The target is bacterial translation initiation factor IF-1.

Target sequence: MQKRDEIEIEGKVIDVLPNTLFRVEIEKSLDVPELVGRVILCHISGKMRMHYIRLLEGDRVRAEMSPKYDLDKGRITFRLK

Starting binder sequence: QSLEEAAQELYERLQRRFEAGVGAAARRAGKSPEGEAEVRREWDRLDRESSDEFLRRIREIERRLAAQQ

Structure prediction before any mutation:
């Protein structure tokens, strides 16, 4: 059973926008390799917000995309090292 | 109103609802290992629901703004 209809990607934060939004350049996408190189607009997950995770330019992240209709938005779920 | 401004307003509203839901789940759960596991599952569910609603509603706003051009 698929937990969600989402694509998991890894990427690098290239721009930190006001109001907890981030531009992320996709570096790894196993399910849809054609996404590598795209820049998407991401919000942080509620869990990350509650844990006070701060993201800066250059940080690497894992994010989920809902690909059905929108391949330029994502949700950041983990800060990678 | 720009997409970024709409996204911020929506995100803040949904985040407050998410945090309230997690708090309510924690108050209902006991302090047992079973209660803690239930809170973790509910936290994950609420977080996913919040993000799904955010993405769905932001897409609707984006479509409306694009139609105005």
């Amino acid at each position: 059973m698929q937990k969600r209809d989402e694509i998991e990607i890894e990427g690098k934060v290239i721009d930190v926008l006001p109001n907890t939004l981030f531009r992320v350049e996709i570096e790894k996408s196993l399910d849809v390799p054609e996404l590598v190189g795209r820049v998407i607009l991401c919000h942080i997950s509620g869990k990350m917000r509650m844990h006070y995770i701060r993201l800066l330019e250059g940080d690497r992240v894992r994010a989920e995309m809902s690909p059905k209709y929108d391949l330029d938005k994502g949700r950041i779920t983990f800060r990678l090292k | 109103q720009s997409l970024e401004e709409a996204a911020q307003e929506l995100y803040e509203r949904l985040q407050r609802r998410f945090e309230a839901g997690v708090g309510a789940a924690a108050r209902r759960a006991g302090k047992s290992p079973e209660g803690e596991a239930e809170v973790r599952r509910e936290w994950d569910r609420l977080d996913r629901e919040s993000s799904d609603e955010f993405l769905r509603r932001i897409r609707e706003i984006e479509r409306r703004l694009a139609a105005q051009q």

Every structure here is computed, and every gain, loss or tie is an estimate rather than a measurement.

The binder's Arg59 rests against the target's Tyr69. Relative to the starting design, our first parent, would glutamate in place of Arg59 be expected to raise or lower binding?

Prediction: Neither; binding likely stays about level. Glu59 still touches the target's Tyr69, as binder Leu55 and Arg56 now do, but it sits near the target's negative Asp70. Added packing and repulsion may cancel. The parent stays, since only improvements are carried forward.

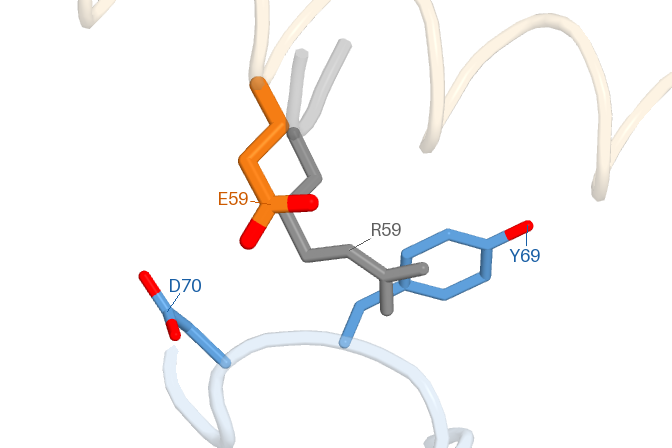
Glutamate (orange) in place of Arg59 (gray), with target Tyr69 and Asp70 in blue. Each close-up shows one of several predicted models, with close polar atoms joined by dashes; some don't hold up in repeat predictions, and the text doesn't count them.

The binder's Gln15 hydrogen-bonds to the target's Gly46 backbone and lies against its Arg49. Does glutamate in place of Gln15 damage the interface?

Prediction: Yes, binding likely suffers. The variant has no reliably modelled placement. Glutamine's amide can donate a hydrogen bond and glutamate cannot, which may outweigh any attraction to the arginine.

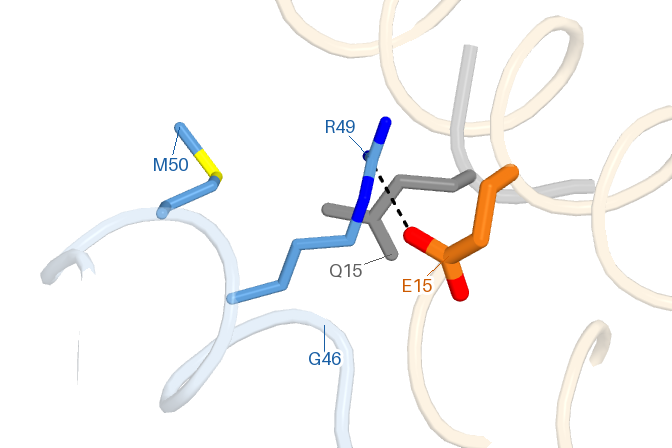
Glutamate in place of Gln15, with target Gly46, Arg49 and Met50.

The binder's Asp52 sits near a like charge, the target's Glu6. What verdict describes the expected effect of asparagine in place of Asp52?

Prediction: Decline. How this variant docks is uncertain. Removing a repulsion ought to help, so the contacts do not explain the result.

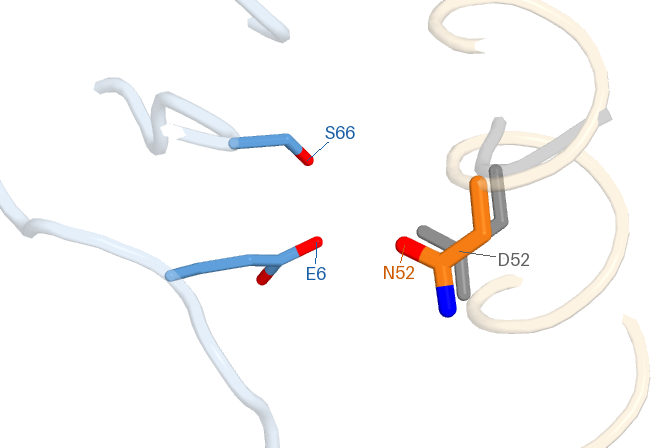
Asparagine in place of Asp52, laid onto the parent's pose, with target Glu6 and Ser66.

The binder's Glu19 leans on the target's Met50. Would asparagine in place of Glu19 raise or lower predicted binding?

Prediction: Lower it, most likely. No dependable arrangement emerges. Asparagine is shorter and neutral, so lost reach, lost charge or both could be responsible.

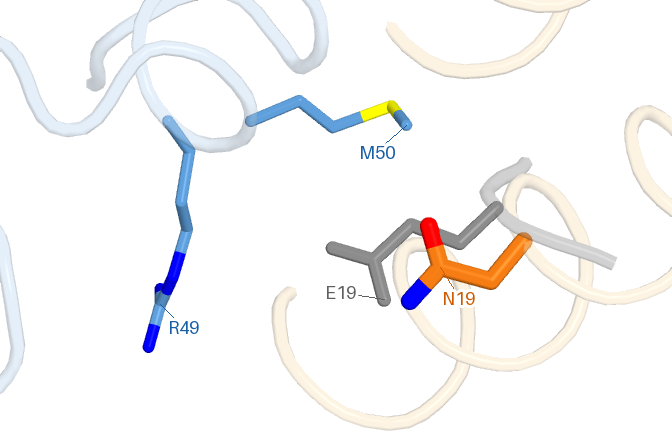
Asparagine in place of Glu19, with target Arg49 and Met50.

Does serine in place of Gln15, the binder residue that meets the target's Gly46 and Arg49, harm the interface?

Prediction: Yes, binding likely weakens. The new contacts are uncertain, but serine is probably too short to span the gap. Together with the glutamate result, this suggests that the position needs both length and a hydrogen-bond donor.

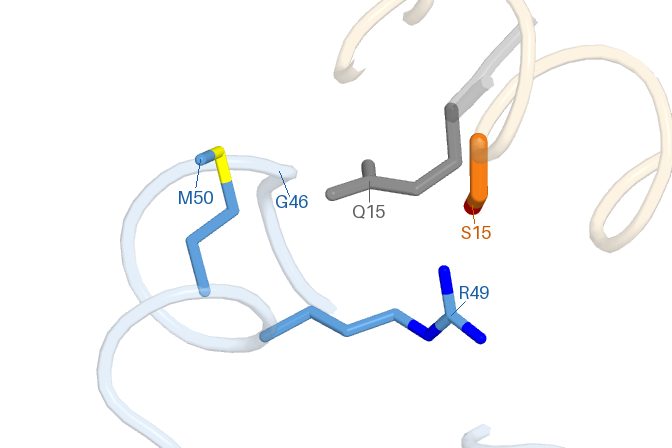
Serine in place of Gln15, with target Gly46, Arg49 and Met50.

The binder's Leu55 nestles against the target's His43 and Lys73. What should follow from threonine in place of Leu55?

Prediction: Decline. The binder cannot be placed with confidence. Threonine's short, branched side chain may reach these partners poorly, and it is generally less comfortable in a helix.

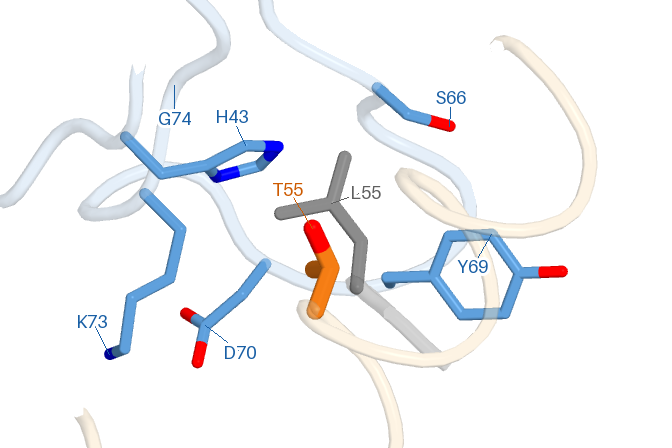
Threonine in place of Leu55, with target His43, Tyr69 and Lys73.

Aspartate in place of Glu19 keeps the binder's charge beside the target's Met50. Should we expect binding to rise or fall?

Prediction: Fall, most likely. There is no trustworthy pose to inspect, but charge alone appears insufficient. Glutamate's extra carbon may provide the reach to the methionine, or better support the helix.

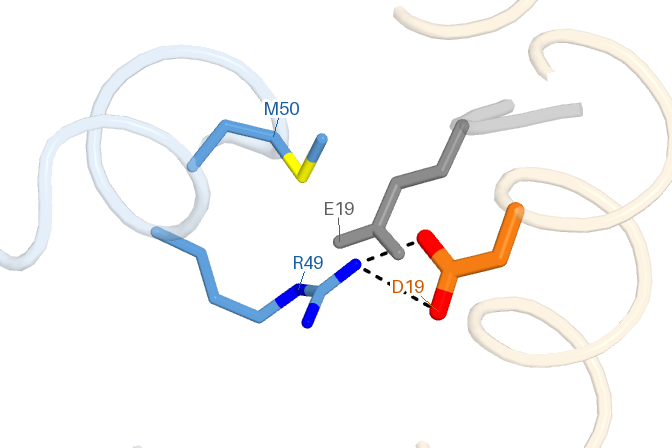
Aspartate in place of Glu19, with target Arg49 and Met50.

Lysine in place of Glu19 puts a long, positive side chain where the binder meets the target's Met50. Is the interface hurt?

Prediction: Yes, binding likely drops. The docking is unresolved. Length alone seems insufficient too, and a positive charge may be unwelcome near the target's Arg49.

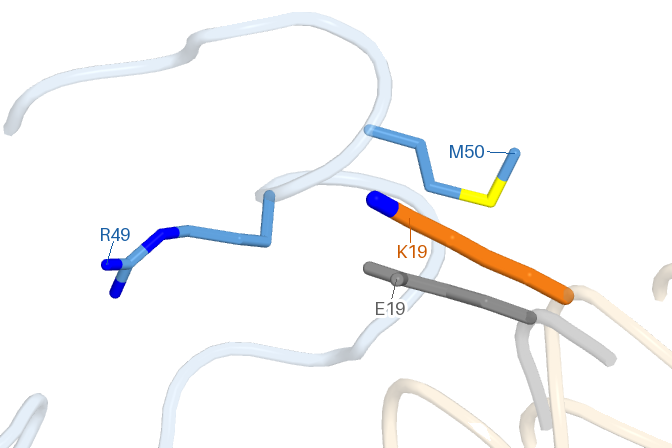
Lysine in place of Glu19, with target Arg49 and Met50.

The binder's Arg40 makes no lasting contact with the target. Which word sums up the modelled effect of glutamate in place of Arg40?

Prediction: Improvement. Glu40 only grazes the target's Lys47, but trading positive for negative near a lysine plausibly helps even at a distance. Elsewhere, binder Leu55 and Arg56 gain contact with target Tyr69, and binder Arg59 hydrogen-bonds to the target's Lys68 backbone. This variant becomes the parent.

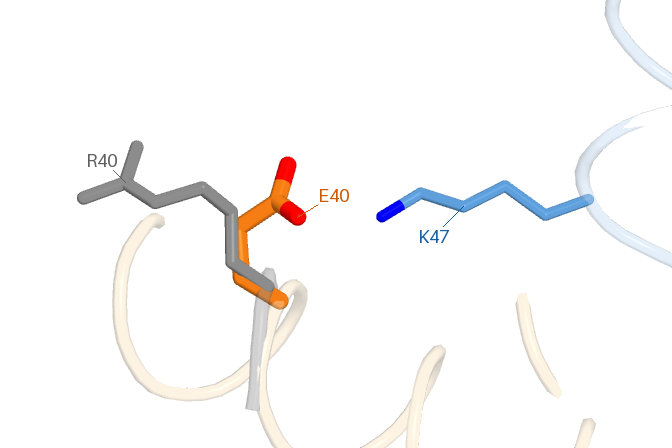
Glutamate in place of Arg40, with target Lys47.

With Glu40 in the binder, its Glu19 still lies against the target's Met50. Would asparagine in place of Glu19 be expected to raise or lower binding in this parent?

Prediction: Lower it, and by a lot. No convincing pose is found. The acid at position 40 apparently cannot stand in for the one at 19.

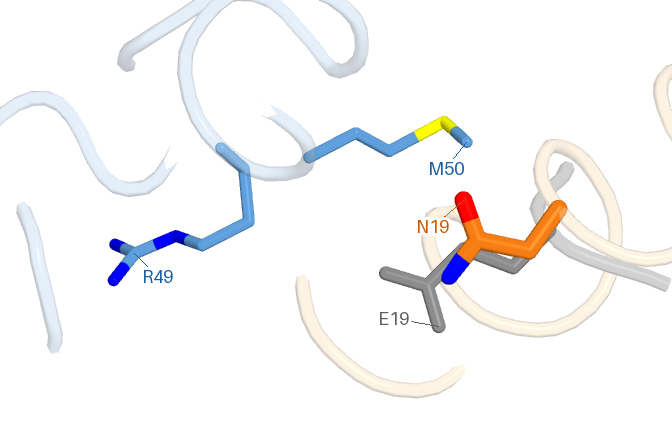
Asparagine in place of Glu19 in the Glu40 parent, with target Arg49 and Met50.

The binder's Ala7 just brushes the target's Leu21. Does serine in place of Ala7 damage the interface?

Prediction: Yes, binding likely suffers. The geometry is uncertain. A hydroxyl may fit poorly beside a greasy leucine, and serine favors a helix less than alanine does.

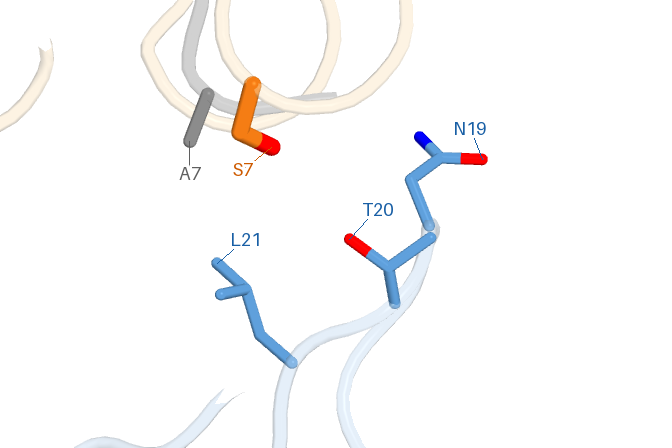
Serine in place of Ala7, with target Asn19, Thr20 and Leu21.

The binder's Leu55 now touches the target's His43, Tyr69 and Lys73. What is the forecast for lysine in place of Leu55?

Prediction: Decline. The computed loss is large, and the binder has no clear placement. Bringing a positive charge toward the target's Lys73 probably adds repulsion while disturbing the packing.

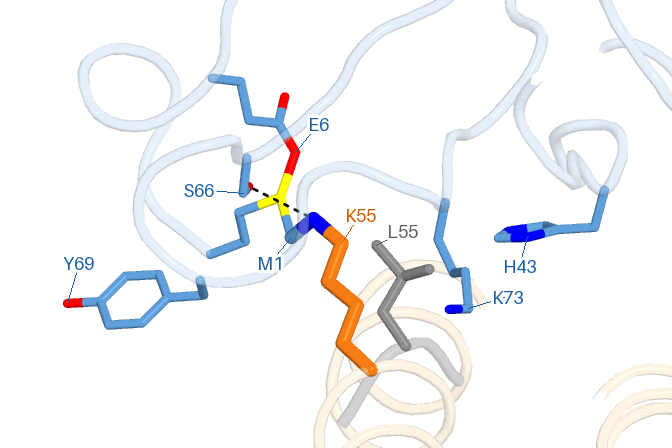
Lysine in place of Leu55, with target His43, Tyr69 and Lys73.

The binder's Glu62 forms a salt bridge with the target's Lys73 but lies near its acidic Asp70 and Asp72. Would lysine in place of Glu62 raise or lower predicted binding?

Prediction: Lower it sharply, most likely. No new contacts can be trusted. Turning the salt bridge into a repulsion seems to cost more than the two aspartates could repay.

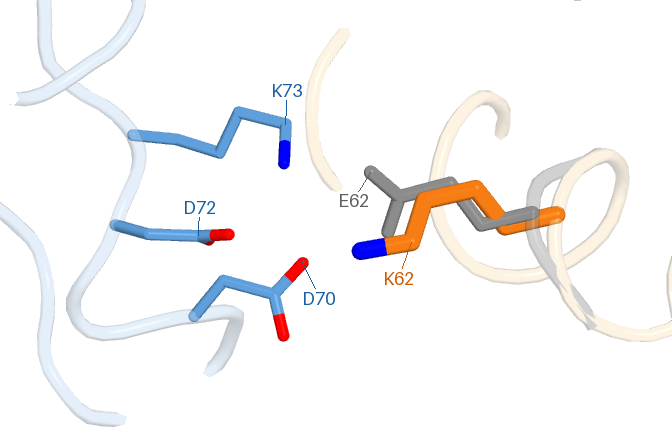
Lysine in place of Glu62, with target Asp70, Asp72 and Lys73.

Isoleucine in place of Ala7 adds hydrophobic bulk where the binder skims the target's Leu21. Does this impair the interface?

Prediction: Yes, binding likely weakens. Ile7 still makes only glancing contact, although binder Tyr11 gains packing and a hydrogen bond with target Arg49. These contacts do not explain the loss. Alanine may simply suit this helix better than either isoleucine or serine.

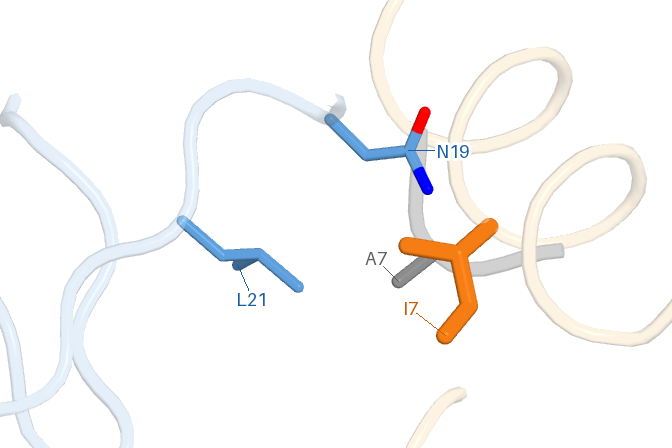
Isoleucine in place of Ala7, with target Asn19 and Leu21.

The binder's Leu3 has no consistent partner on the target. What do we expect from phenylalanine in place of Leu3?

Prediction: Improvement. Phe3 settles against the target's Leu41, and binder Tyr11 gains packing with target Ile44. The larger ring probably reaches a hydrophobic patch that leucine misses. The parent now carries Phe3 and Glu40.

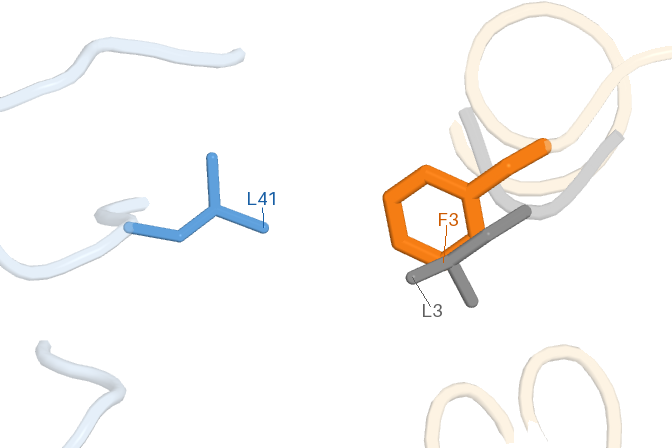
Phenylalanine in place of Leu3, with target Leu41.

The binder's Leu55 sits among the target's His43, Tyr69 and Lys73. Would glutamate in place of Leu55 be expected to strengthen or weaken binding?

Prediction: Neither; binding likely stays much the same. Of those partners, Glu55 keeps only His43, and a backbone hydrogen bond between binder Asp52 and target Tyr69 disappears. Meanwhile, binder Arg59 gains a hydrogen bond to the target's Asp70 backbone, a salt bridge with its Asp72 and packing against its Lys73. That rearrangement may offset the losses. The swap is not kept.

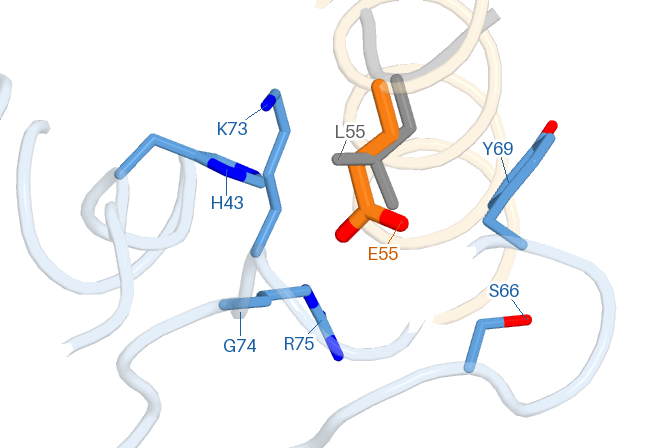
Glutamate in place of Leu55, with target His43, Tyr69, Lys73 and Arg75.

Phenylalanine in place of Glu19 offers an aromatic ring where the binder touches the target's Met50. Does the interface suffer?

Prediction: Yes, binding likely suffers badly. The complex has no well-defined arrangement. Since asparagine, aspartate and lysine also lose ground, this position seems to need glutamate's combination of reach and negative charge.

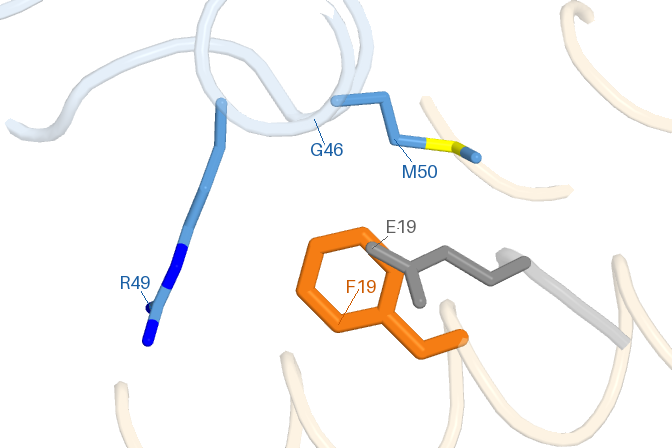
Phenylalanine in place of Glu19, with target Gly46, Arg49 and Met50.

The binder's Trp43 presses against the target's Lys47, Met50 and His51. Which verdict fits the computed effect of methionine in place of Trp43?

Prediction: Improvement. The predicted gain is large, even though Met43 gives up the histidine and keeps only the target's Lys47 and Met50. A slim, flexible side chain may fit this helical stretch better than a rigid double ring, so touching more residues need not mean a better fit. Met43 joins the parent.

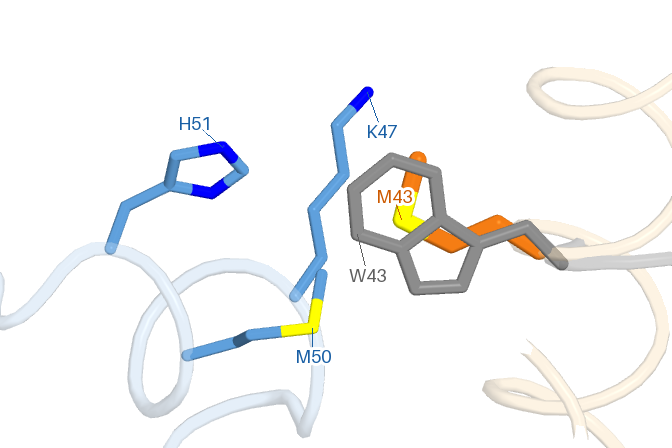
Methionine in place of Trp43, with target Lys47, Met50 and His51.

The binder's Asp44 makes a salt bridge with the target's Lys47. Would glutamate in place of Asp44 raise or lower expected binding?

Prediction: Neither, most likely. Glu44 makes the same bridge, perhaps because the flexible lysine accommodates either length. The parent keeps Asp44.

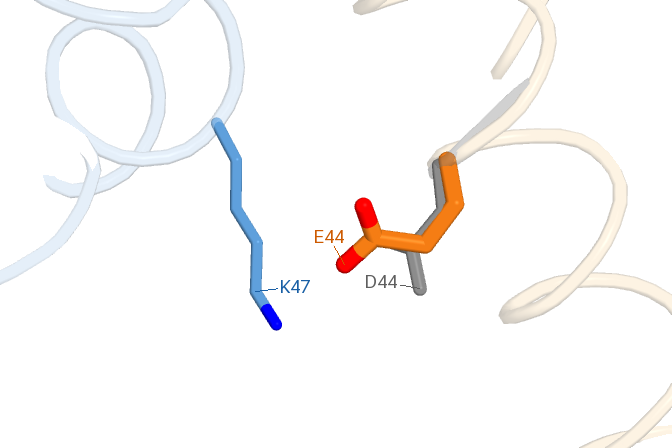
Glutamate in place of Asp44, with target Lys47.

The best design overall has phenylalanine in place of Leu3, glutamate in place of Arg40 and methionine in place of Trp43. It is predicted to bind far better than the start, with a confidently modelled interface.

Final binder sequence: QSFEEAAQELYERLQRRFEAGVGAAARRAGKSPEGEAEVEREMDRLDRESSDEFLRRIREIERRLAAQQ

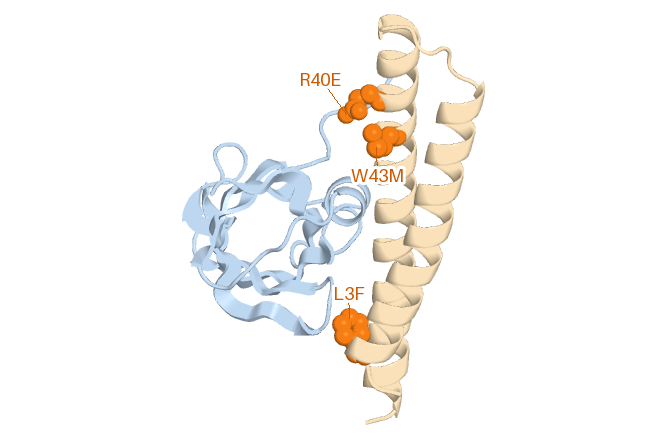
The final complex, with the target pale blue, the binder pale orange and the side chains that differ from the start as orange spheres.

What, then, does IF-1 want from a binder? The predictions favor acidic side chains facing its basic residues. In the final model, binder Glu40 and Asp44 both pair with target Lys47, and either acid serves at 44. Binder Glu12, Asp47 and Glu62 pair with target Arg49, Arg75 and Lys73, respectively.

For packing, they favor an aromatic ring at binder position 3 against target Leu41, and flexible methionine at 43 and full-length glutamate at 19 against target Met50. They also favor alanine at 7, glutamine at 15 to reach the target's Gly46 backbone, and leucine at 55, where glutamate is tolerated. The binder's Tyr11, Phe18, Ser51 and Phe54 line the interface too, though, like Glu12 and Asp47, they are untested by any swap.

The predictions argue against lysine at binder positions 19, 55 and 62, shorter side chains at 15, 19 and 55, an acid at 15, phenylalanine at 19, asparagine at 52, and serine or isoleucine at 7.